Editing a nanobody against DndE

The target is the bacterial DNA sulfur modification protein DndE: MQLNKIKLTTDSSERLKQLKAKTGLTPNILCRIGFCLSLKDNIVPDPEKYPEEDREFNRYTLLGEWDSLYVALLRQRLAADGVTDHPEEAYFRAHLNRGVYTLSRLVRSVADLANLTIY

The starting binder is a 118-residue nanobody: QVQLVESGGGLVQPGGSLRLSCVASGFTFGIYIDNWFRQAPGKEREFVAGVFFDGSKTYYADSVKGRFTVSRDDAKNTVYLQMNSLKPEDTGVYYCKRIELALLRSLWGQGTQVTVSS

In silico complex, binder last:
């Protein structure tokens, strides 16, 4: 993946601010959680729904030491979906934005973080 | 696999103190959050406190703020809950829960009983 900087939608940027206020987690941590939530959603996200608008992340700041894991997770999902109509970078942003939306709907307090369901 | 084992529960009078321990066996790579939950008889488990893997952030339920402190000892792979000024309402089984953020996997301990009564 040749993406070094990632821009999210204005809506996602606002949701990250509210999530940070409710949880105390930094936006990069919140995005990582959201990305994983989006990967569990069986519906393929539409990259055209998520324009590059506002909050910009450096890729290393966003993914940290686990960059290769997140890239592998994305590529596994894209292969399972059989999608080729957009670059993988576009789907990366789509999953990030959709993930932030899903997280903001699930988490109203710090206790809700502790109740996130996984496999 | 990682397993979590709680200890340090017991019977204590109101106003007393206890320190709970949660020892993790095995490794978690990446970012994780260790949490304490409690369950009173006939009630659902409720969040008590949480701490990041590196200790950088801690979180508390409103009902325990100022009385409870969560902390970590990385060398011992242990999370602590220092409980001060205990009240009868704090009675319950205390559970440790680890959330592994890389795959959103969570793990529960088996719990330790805390009883606060005169």
């Amino acid at each position: 993946m040749q993406l070094n900087k990632i821009k999210l939608t204005t809506d996602s940027s606002e949701r990250l601010k509210q999530l940070k206020a409710k949880t105390g987690l930094t936006p990069n941590i919140l995005c990582r959680i959201g990305f994983c939530l989006s990967l569990k959603d069986n519906i393929v996200p539409d990259p055209e729904k998520y324009p590059e608008e506002d909050r910009e992340f450096n890729r290393y700041t966003l993914l940290g030491e686990w960059d290769s894991l997140y890239v592998a997770l994305l590529r596994q999902r894209l292969a399972a979906d059989g999608v080729t109509d957009h670059p993988e970078e576009a789907y990366f942003r789509a999953h990030l934005n959709r993930g932030v939306y899903t997280l903001s709907r699930l988490v109203r307090s710090v206790a809700d973080l502790a109740n996130l369901t996984i496999y | 696999q990682v397993q979590l084992v709680e200890s340090g529960g017991g019977l204590v009078q109101p106003g007393g103190s206890l320190r709970l321990s949660c020892v993790a066996s095995g490794f978690t790579f990446g970012i994780y959050i260790d949490n304490w939950f409690r369950q009173a008889p006939g009630k659902e488990r409720e969040f008590v406190a949480g701490v990041f893997f590196d200790g950088s952030k801690t979180y508390y339920a409103d009902s325990v703020k100022g009385r409870f402190t969560v902390s970590r000892d990385d060398a011992k792979n242990t999370v602590y809950l220092q409980m001060n000024s205990l009240k009868p309402e704090d009675t319950g089984v205390y559970y440790c829960k680890r959330i592994e953020l890389a795959l959103l996997r969570s793990l529960w301990g088996q719990g330790t009983q805390v009883t606060v009564s005169s």

The target site is mostly helical. Its helices present nonpolar residues such as I29, I33, C36, L37, L69, L73, V110 and A114 alongside R32, K40 and Y70, while loops contribute L25, W66 and N115 through I118. Numbering is sequential along each chain, with no antibody scheme, and CDR1 to CDR3 are the nanobody's variable loops.

All structures and outcomes here are predictions, untested by experiment. Each trial edits the running best, initially the starting nanobody, which has no reliable placement on DndE.

Trial 1. The edit is Y59Q, in CDR2. Of the running best and this variant, neither is predicted to be the better binder. An aromatic ring gives way to a flexible amide, but neither design is placed securely enough to assign contacts. The edit is dropped.

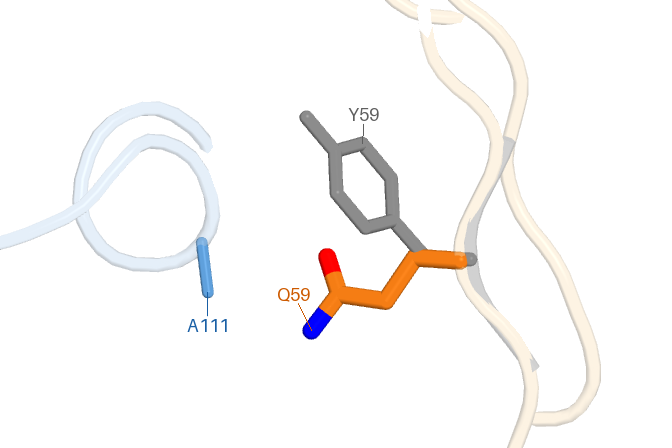
Y59Q near target A111, with the old binder laid onto the new pose, the old side chain gray, the new one orange and the target blue. The close-ups each come from a single predicted structure, whose polar contacts are dashed; the discussion ignores those that don't recur across predictions.

Trial 2. With F29Y in CDR1 and Y59I in CDR2 applied, predicted binding is maintained. One edit adds a hydroxyl to a ring, and the other replaces a ring with a branched hydrocarbon. The pose remains uncertain, and neither is kept.

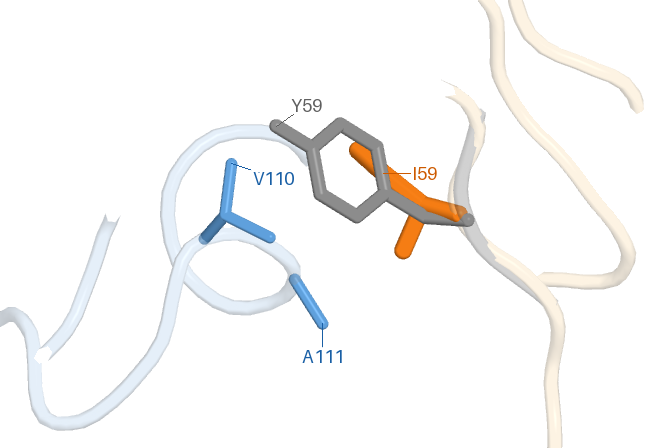
Y59I near target V110 and A111, with the old binder laid onto the new pose.

Trial 3. Relative to the running best, I31L in CDR1 and R105L in CDR3 give a predicted equivalent binder. The first reshapes a nonpolar side chain and the second removes a positive charge. No dependable contacts emerge, and the starting design stays.

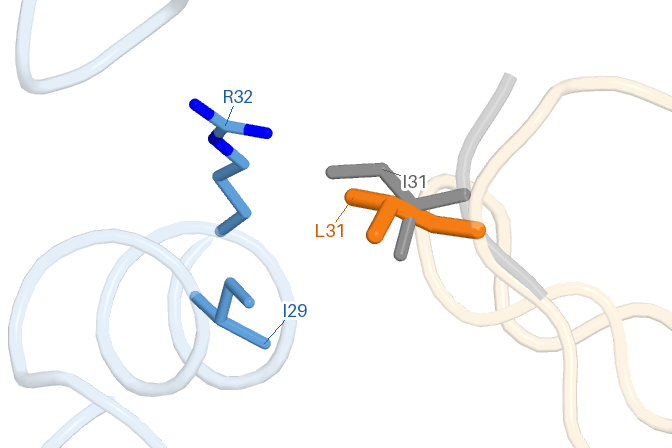
I31L with target I29 and R32.

Trial 4. For G30N in CDR1 with L101H in CDR3, the predicted call is worse. Asparagine restricts the backbone more than glycine, and histidine is more polar than leucine. Either could be costly, but there is no trustworthy pose to consult. Both are dropped.

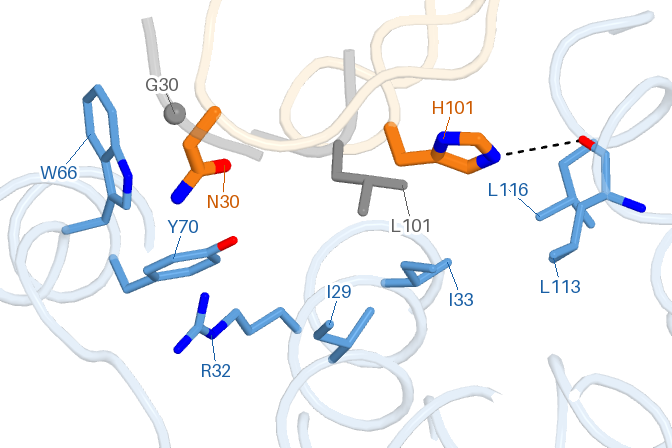
L101H and G30N with target residues including I29, R32, I33, W66 and Y70.

Trial 5. Swap in L103V and S106M, both in CDR3, and the nanobody is expected to bind much like the running best. Contacts can be assigned in this variant: V103 rests against target L69, and M106 against target L116 and T117. These plausible pairings bring no clear advantage, so the starting design stays.

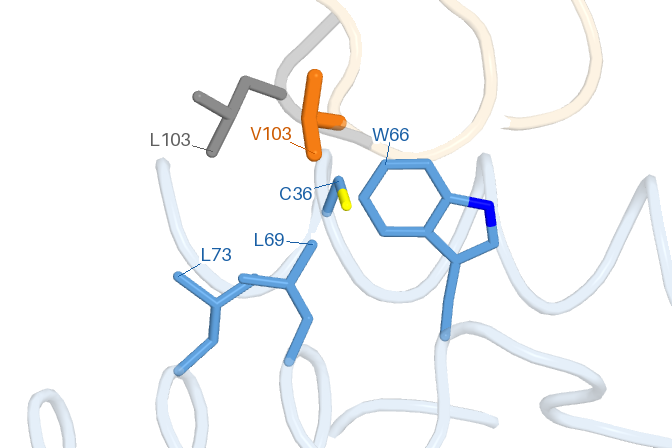
L103V with target C36, W66, L69 and L73.

Trial 6. Between the running best and the S106P variant, the prediction favors neither. Proline constrains the CDR3 backbone and removes a hydroxyl, yet the nanobody's placement stays unresolved. S106 is retained.

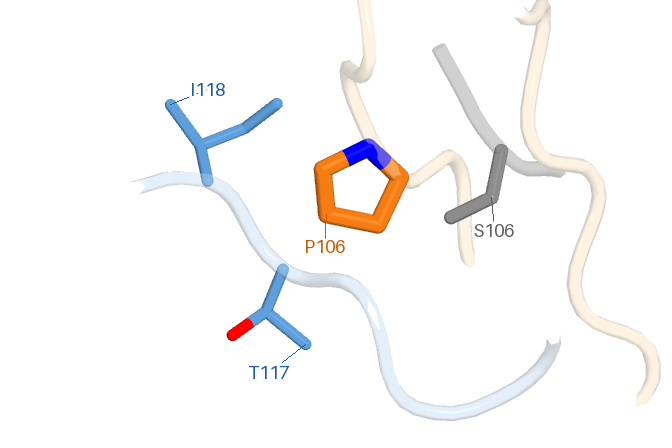
S106P with target T117 and I118.

Trial 7. With G30K in CDR1 and L101R in CDR3 applied, predicted binding is reduced. Both add positive charge, and neither has interpretable contacts. As in trial 4, the cost may come from losing a flexible glycine, a nonpolar leucine or both. The pair is discarded.

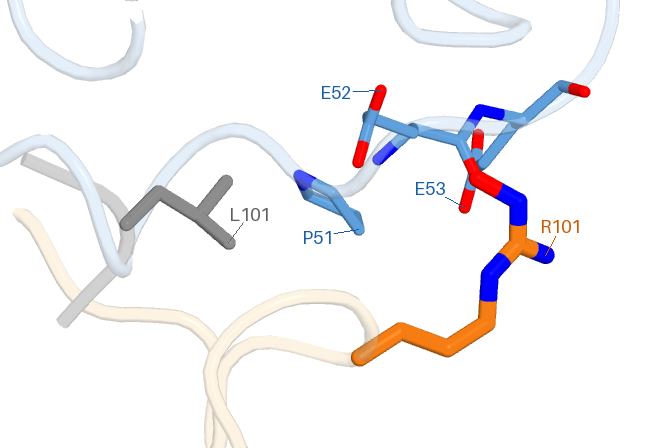
L101R near target P51, E52 and E53, with the old binder laid onto the new pose.

Trial 8. Relative to the running best, Y59F in CDR2 and L103H in CDR3 make an equivalent binder in the prediction. Position 59 loses a hydroxyl while 103 gains a polar ring. The pose is still unsettled, so this tolerance says little about either position's role. Neither edit is kept.

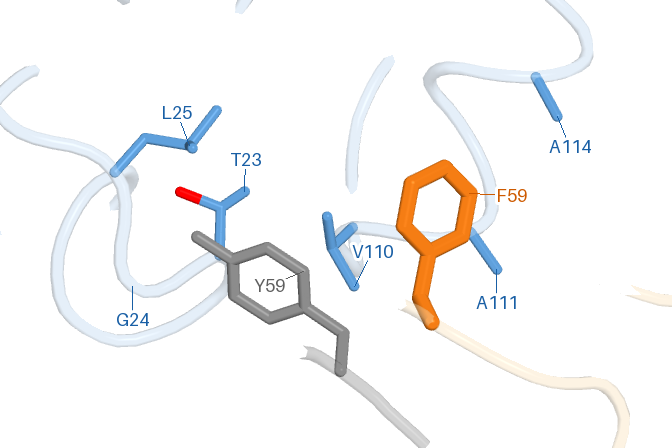
Y59F with target residues including L25, V110, A111 and A114.

Trial 9. For I99M in CDR3, the predicted call is no difference. Methionine is more flexible than isoleucine but also nonpolar, which may explain the tie, though no reliable contacts support that reading. I99 stays.

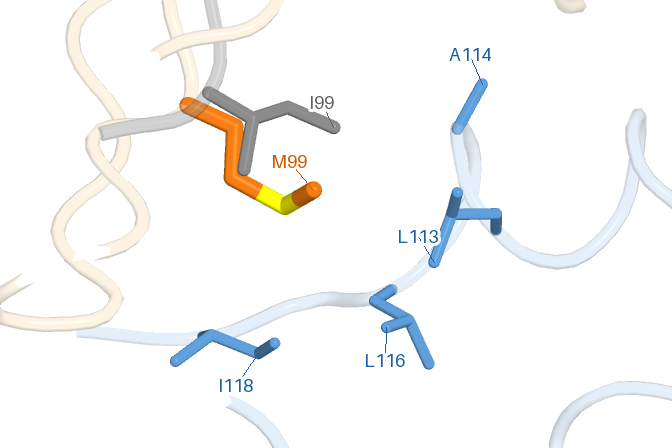
I99M with target L113, A114, L116 and I118.

Trial 10. Swap in F52Y in CDR2 and L101S in CDR3, and the nanobody ends up a weaker predicted binder. Its placement is again uncertain. Histidine, arginine and serine at 101 have now all accompanied losses, suggesting a preference for a nonpolar residue, although each came with another edit. Both edits are dropped.

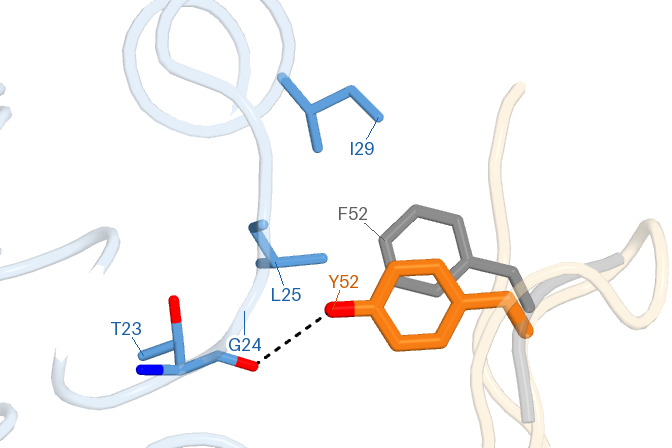
F52Y with target T23, G24, L25 and I29.

Trial 11. The edits are F52A in CDR2 and I99R in CDR3. Of the two designs, the better predicted binder is the running best. Losing an aromatic surface or adding a charge could each hinder packing, but without a credible pose the cause stays open. The starting design remains.

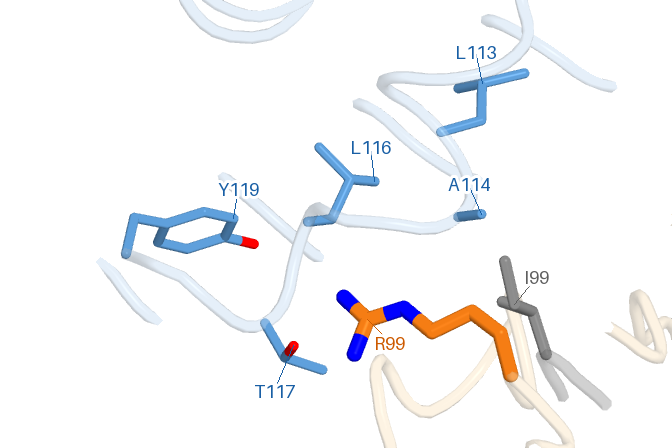
I99R with target L113, A114, L116, T117 and Y119.

Trial 12. With K57N in CDR2 and A102P in CDR3 applied, predicted binding is enhanced. The nanobody now takes a defined position. N57 lies against target L25 and hydrogen-bonds to the backbone of target T26, while P102 meets target C36 and L73. The short amide may suit that backbone better than lysine, and proline may stiffen CDR3 while covering nonpolar surface. The credit cannot be divided, and both edits enter the running best.

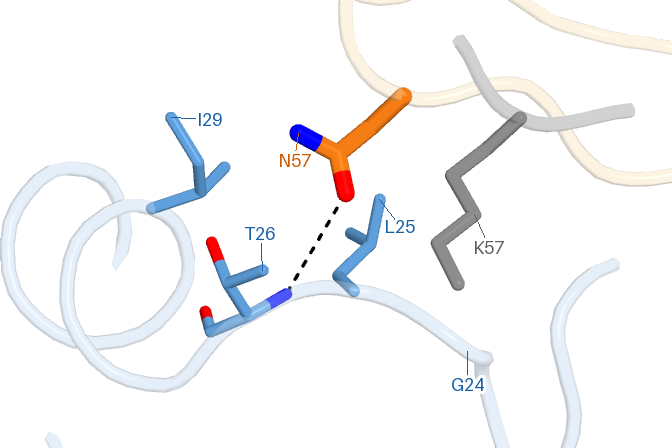
K57N with target G24, L25, T26 and I29.

Trial 13. Relative to the running best, I33V in CDR1 and N57Q in CDR2 make a poorer predicted binder. Beforehand, binder I33 only grazes target I33, and N57 engages target L25 and T26; afterward, the pose is uncertain. Glutamine's extra methylene may misplace the amide, or valine may be too short to reach the helix. Neither is kept.

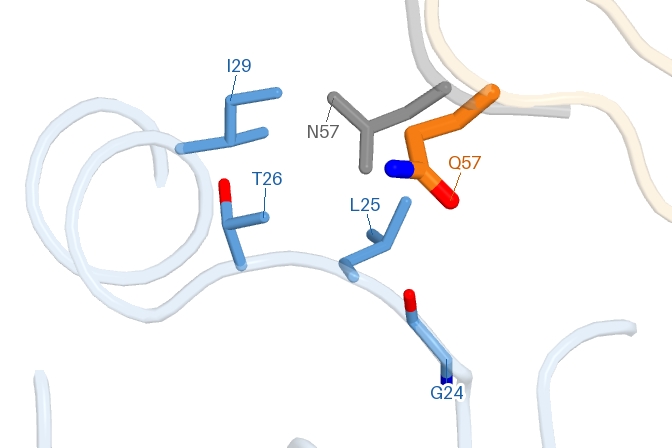
N57Q with target G24, L25, T26 and I29.

Trial 14. For L103F with L104F, both in CDR3, the predicted call is no difference. Either residue at 103 just brushes target K40 and I118. L104 sits against target L37, T117 and I118, whereas F104 spreads across target I33, C36, L37, K40, L116 and T117, with its backbone hydrogen-bonding to T117 and the I118 backbone. Broader contact need not improve a design, and both leucines stay.

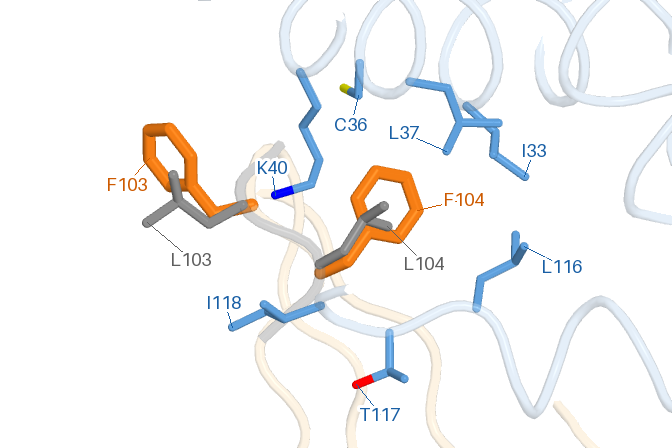
L104F and L103F with target I33, C36, L37, K40 and L116 through I118.

Trial 15. Swap in N35K in CDR1 and L104G in CDR3, and predicted binding ends up far weaker. The running best has N35 against target A114 and L104 against target L37, T117 and I118, but the variant cannot be placed reliably. Glycine removes the side chain that did the packing, and lysine may be too long and charged to sit beside A114. Either could be responsible, and both are dropped.

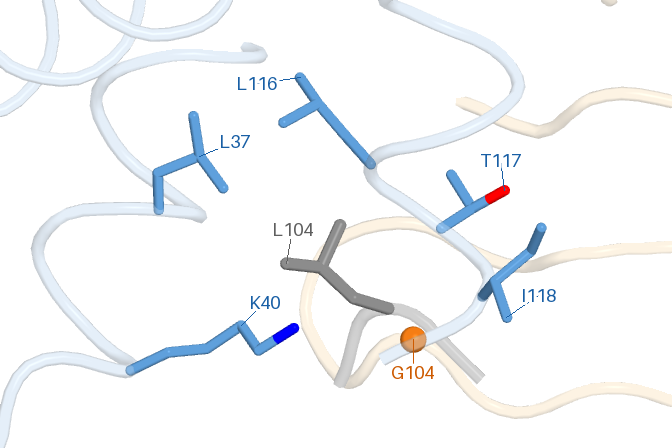
L104G with target L37, K40, L116, T117 and I118.

Trial 16. Of the running best and the S56G variant, the better predicted binder is the variant. Neither serine nor glycine at this CDR2 position touches the target consistently, but nearby binder F52 gains contact with target R32. The effect is probably indirect, with glycine's backbone freedom letting the loop settle differently. S56G is carried forward.

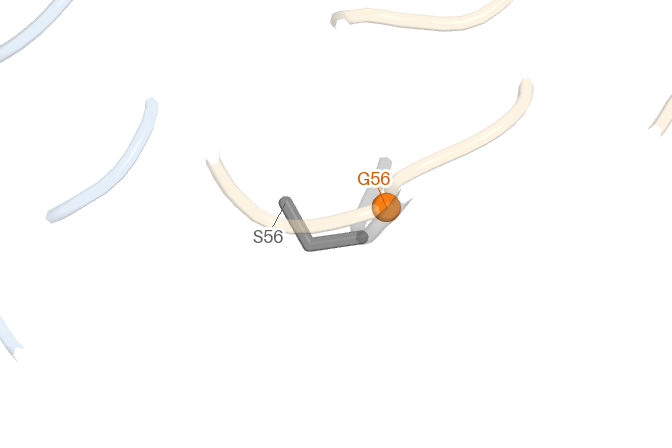
S56G, with the old binder laid onto the new pose and no target residue close enough to draw.

Trial 17. With D54E in CDR2 and L103Q in CDR3 applied, predicted binding is greatly enhanced. D54 already forms a salt bridge with target R32. E54 keeps it, lies against target R32 and W66, and hydrogen-bonds to target Y70. Q103 stays peripheral, skimming target K40 but no longer I118. Elsewhere, binder I33 settles onto target I33, while binder N57 leaves target L25. Glutamate's longer reach is a plausible explanation, though no variant isolates it. Both edits join the running best.

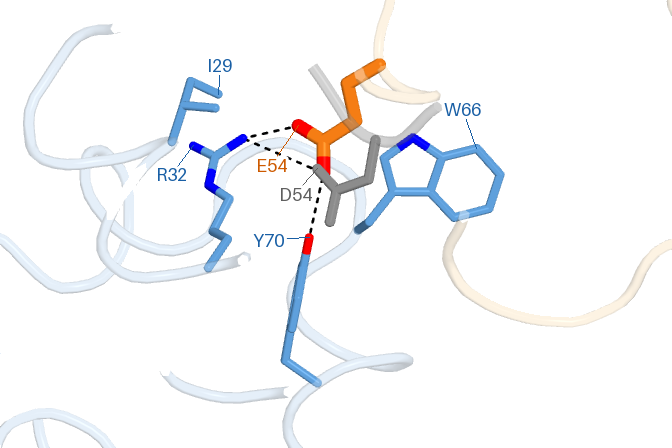
D54E with target I29, R32, W66 and Y70.

Trial 18. Relative to the running best, F52R and E54V, both in CDR2, make a far poorer predicted binder. They remove the ring covering target I29, R32 and I33 and the carboxylate engaging target R32 and Y70, and the pose becomes uncertain. Bringing a positive charge toward R32 while deleting its acidic partner is probably unfavorable. Both are discarded.

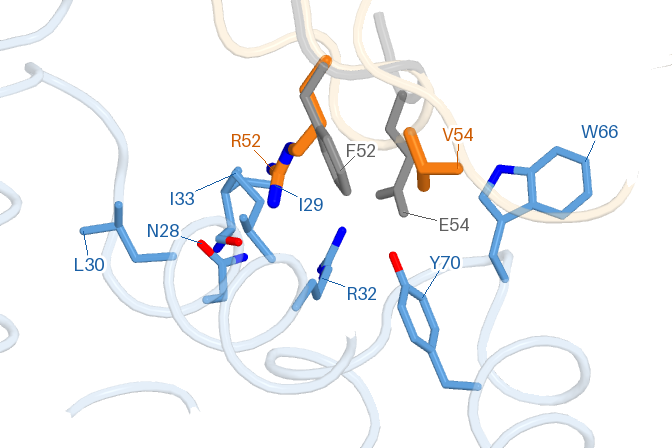
F52R and E54V laid onto the earlier design's pose, with target residues including I29, R32, I33, W66 and Y70.

Trial 19. For I31T in CDR1, the predicted call is far worse. I31 fits against target C36, L69 and Y70, whereas T31 only skims L69 and Y70. Binder F52 and E54 also lose their packing against target R32, and binder Y59 against target L25. The smaller, polar threonine apparently fills this patch poorly and unsettles the wider interface. Nonpolar leucine was tolerated in trial 3, though with another edit and no defined pose. I31 stays.

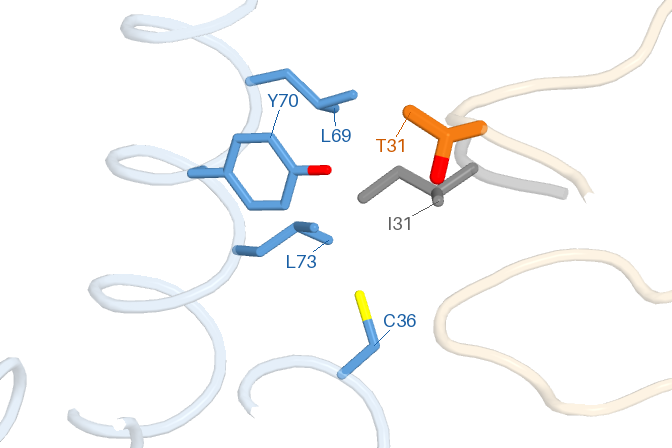
I31T with target C36, L69, Y70 and L73.

The overall best design comes from trial 17 and carries D54E, S56G, K57N, A102P and L103Q: QVQLVESGGGLVQPGGSLRLSCVASGFTFGIYIDNWFRQAPGKEREFVAGVFFEGGNTYYADSVKGRFTVSRDDAKNTVYLQMNSLKPEDTGVYYCKRIELPQLRSLWGQGTQVTVSS

It is predicted to bind far better than the start, with a confidently modelled interface.

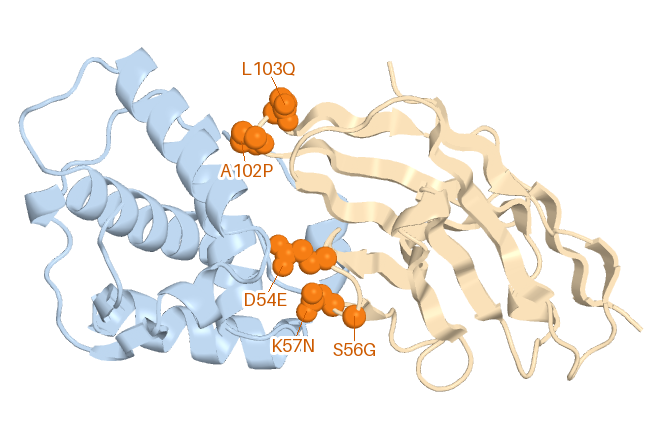
The final complex, with the target pale blue, the binder pale orange and side chains that differ from the start as orange spheres.

Against this target, the predictions favor broad nonpolar packing with a few well-placed polar groups. The clearest single-edit evidence for a contact supports a hydrophobic side chain at binder 31, facing target C36, L69 and Y70. In CDR2, they favor phenylalanine at 52 over target I29, R32 and I33, glutamate at 54 reaching R32, W66 and Y70, glycine at 56, and asparagine at 57, which ends up against target I29. In CDR3, they favor nonpolar L101 on target C36, P102 on C36, L39 and L73, and a large hydrophobic residue at 104 between target L37, K40 and the L116 to I118 loop. Apart from 31 and 56, these preferences rest on paired edits.

Binder N35, F37, F47 and I99 also gather around target A114, Y59 covers target L25, V110 and L113, and K97 hydrogen-bonds to target N115 and the A114 backbone, although 37, 47 and 97 were never varied. Binder 103 appears tolerant of varied chemistry. The predictions disfavor small polar residues at 31 and, less certainly, polar residues at 101, positive charge at 35, 52 or 99, and removing the acid at 54 or the side chain at 104.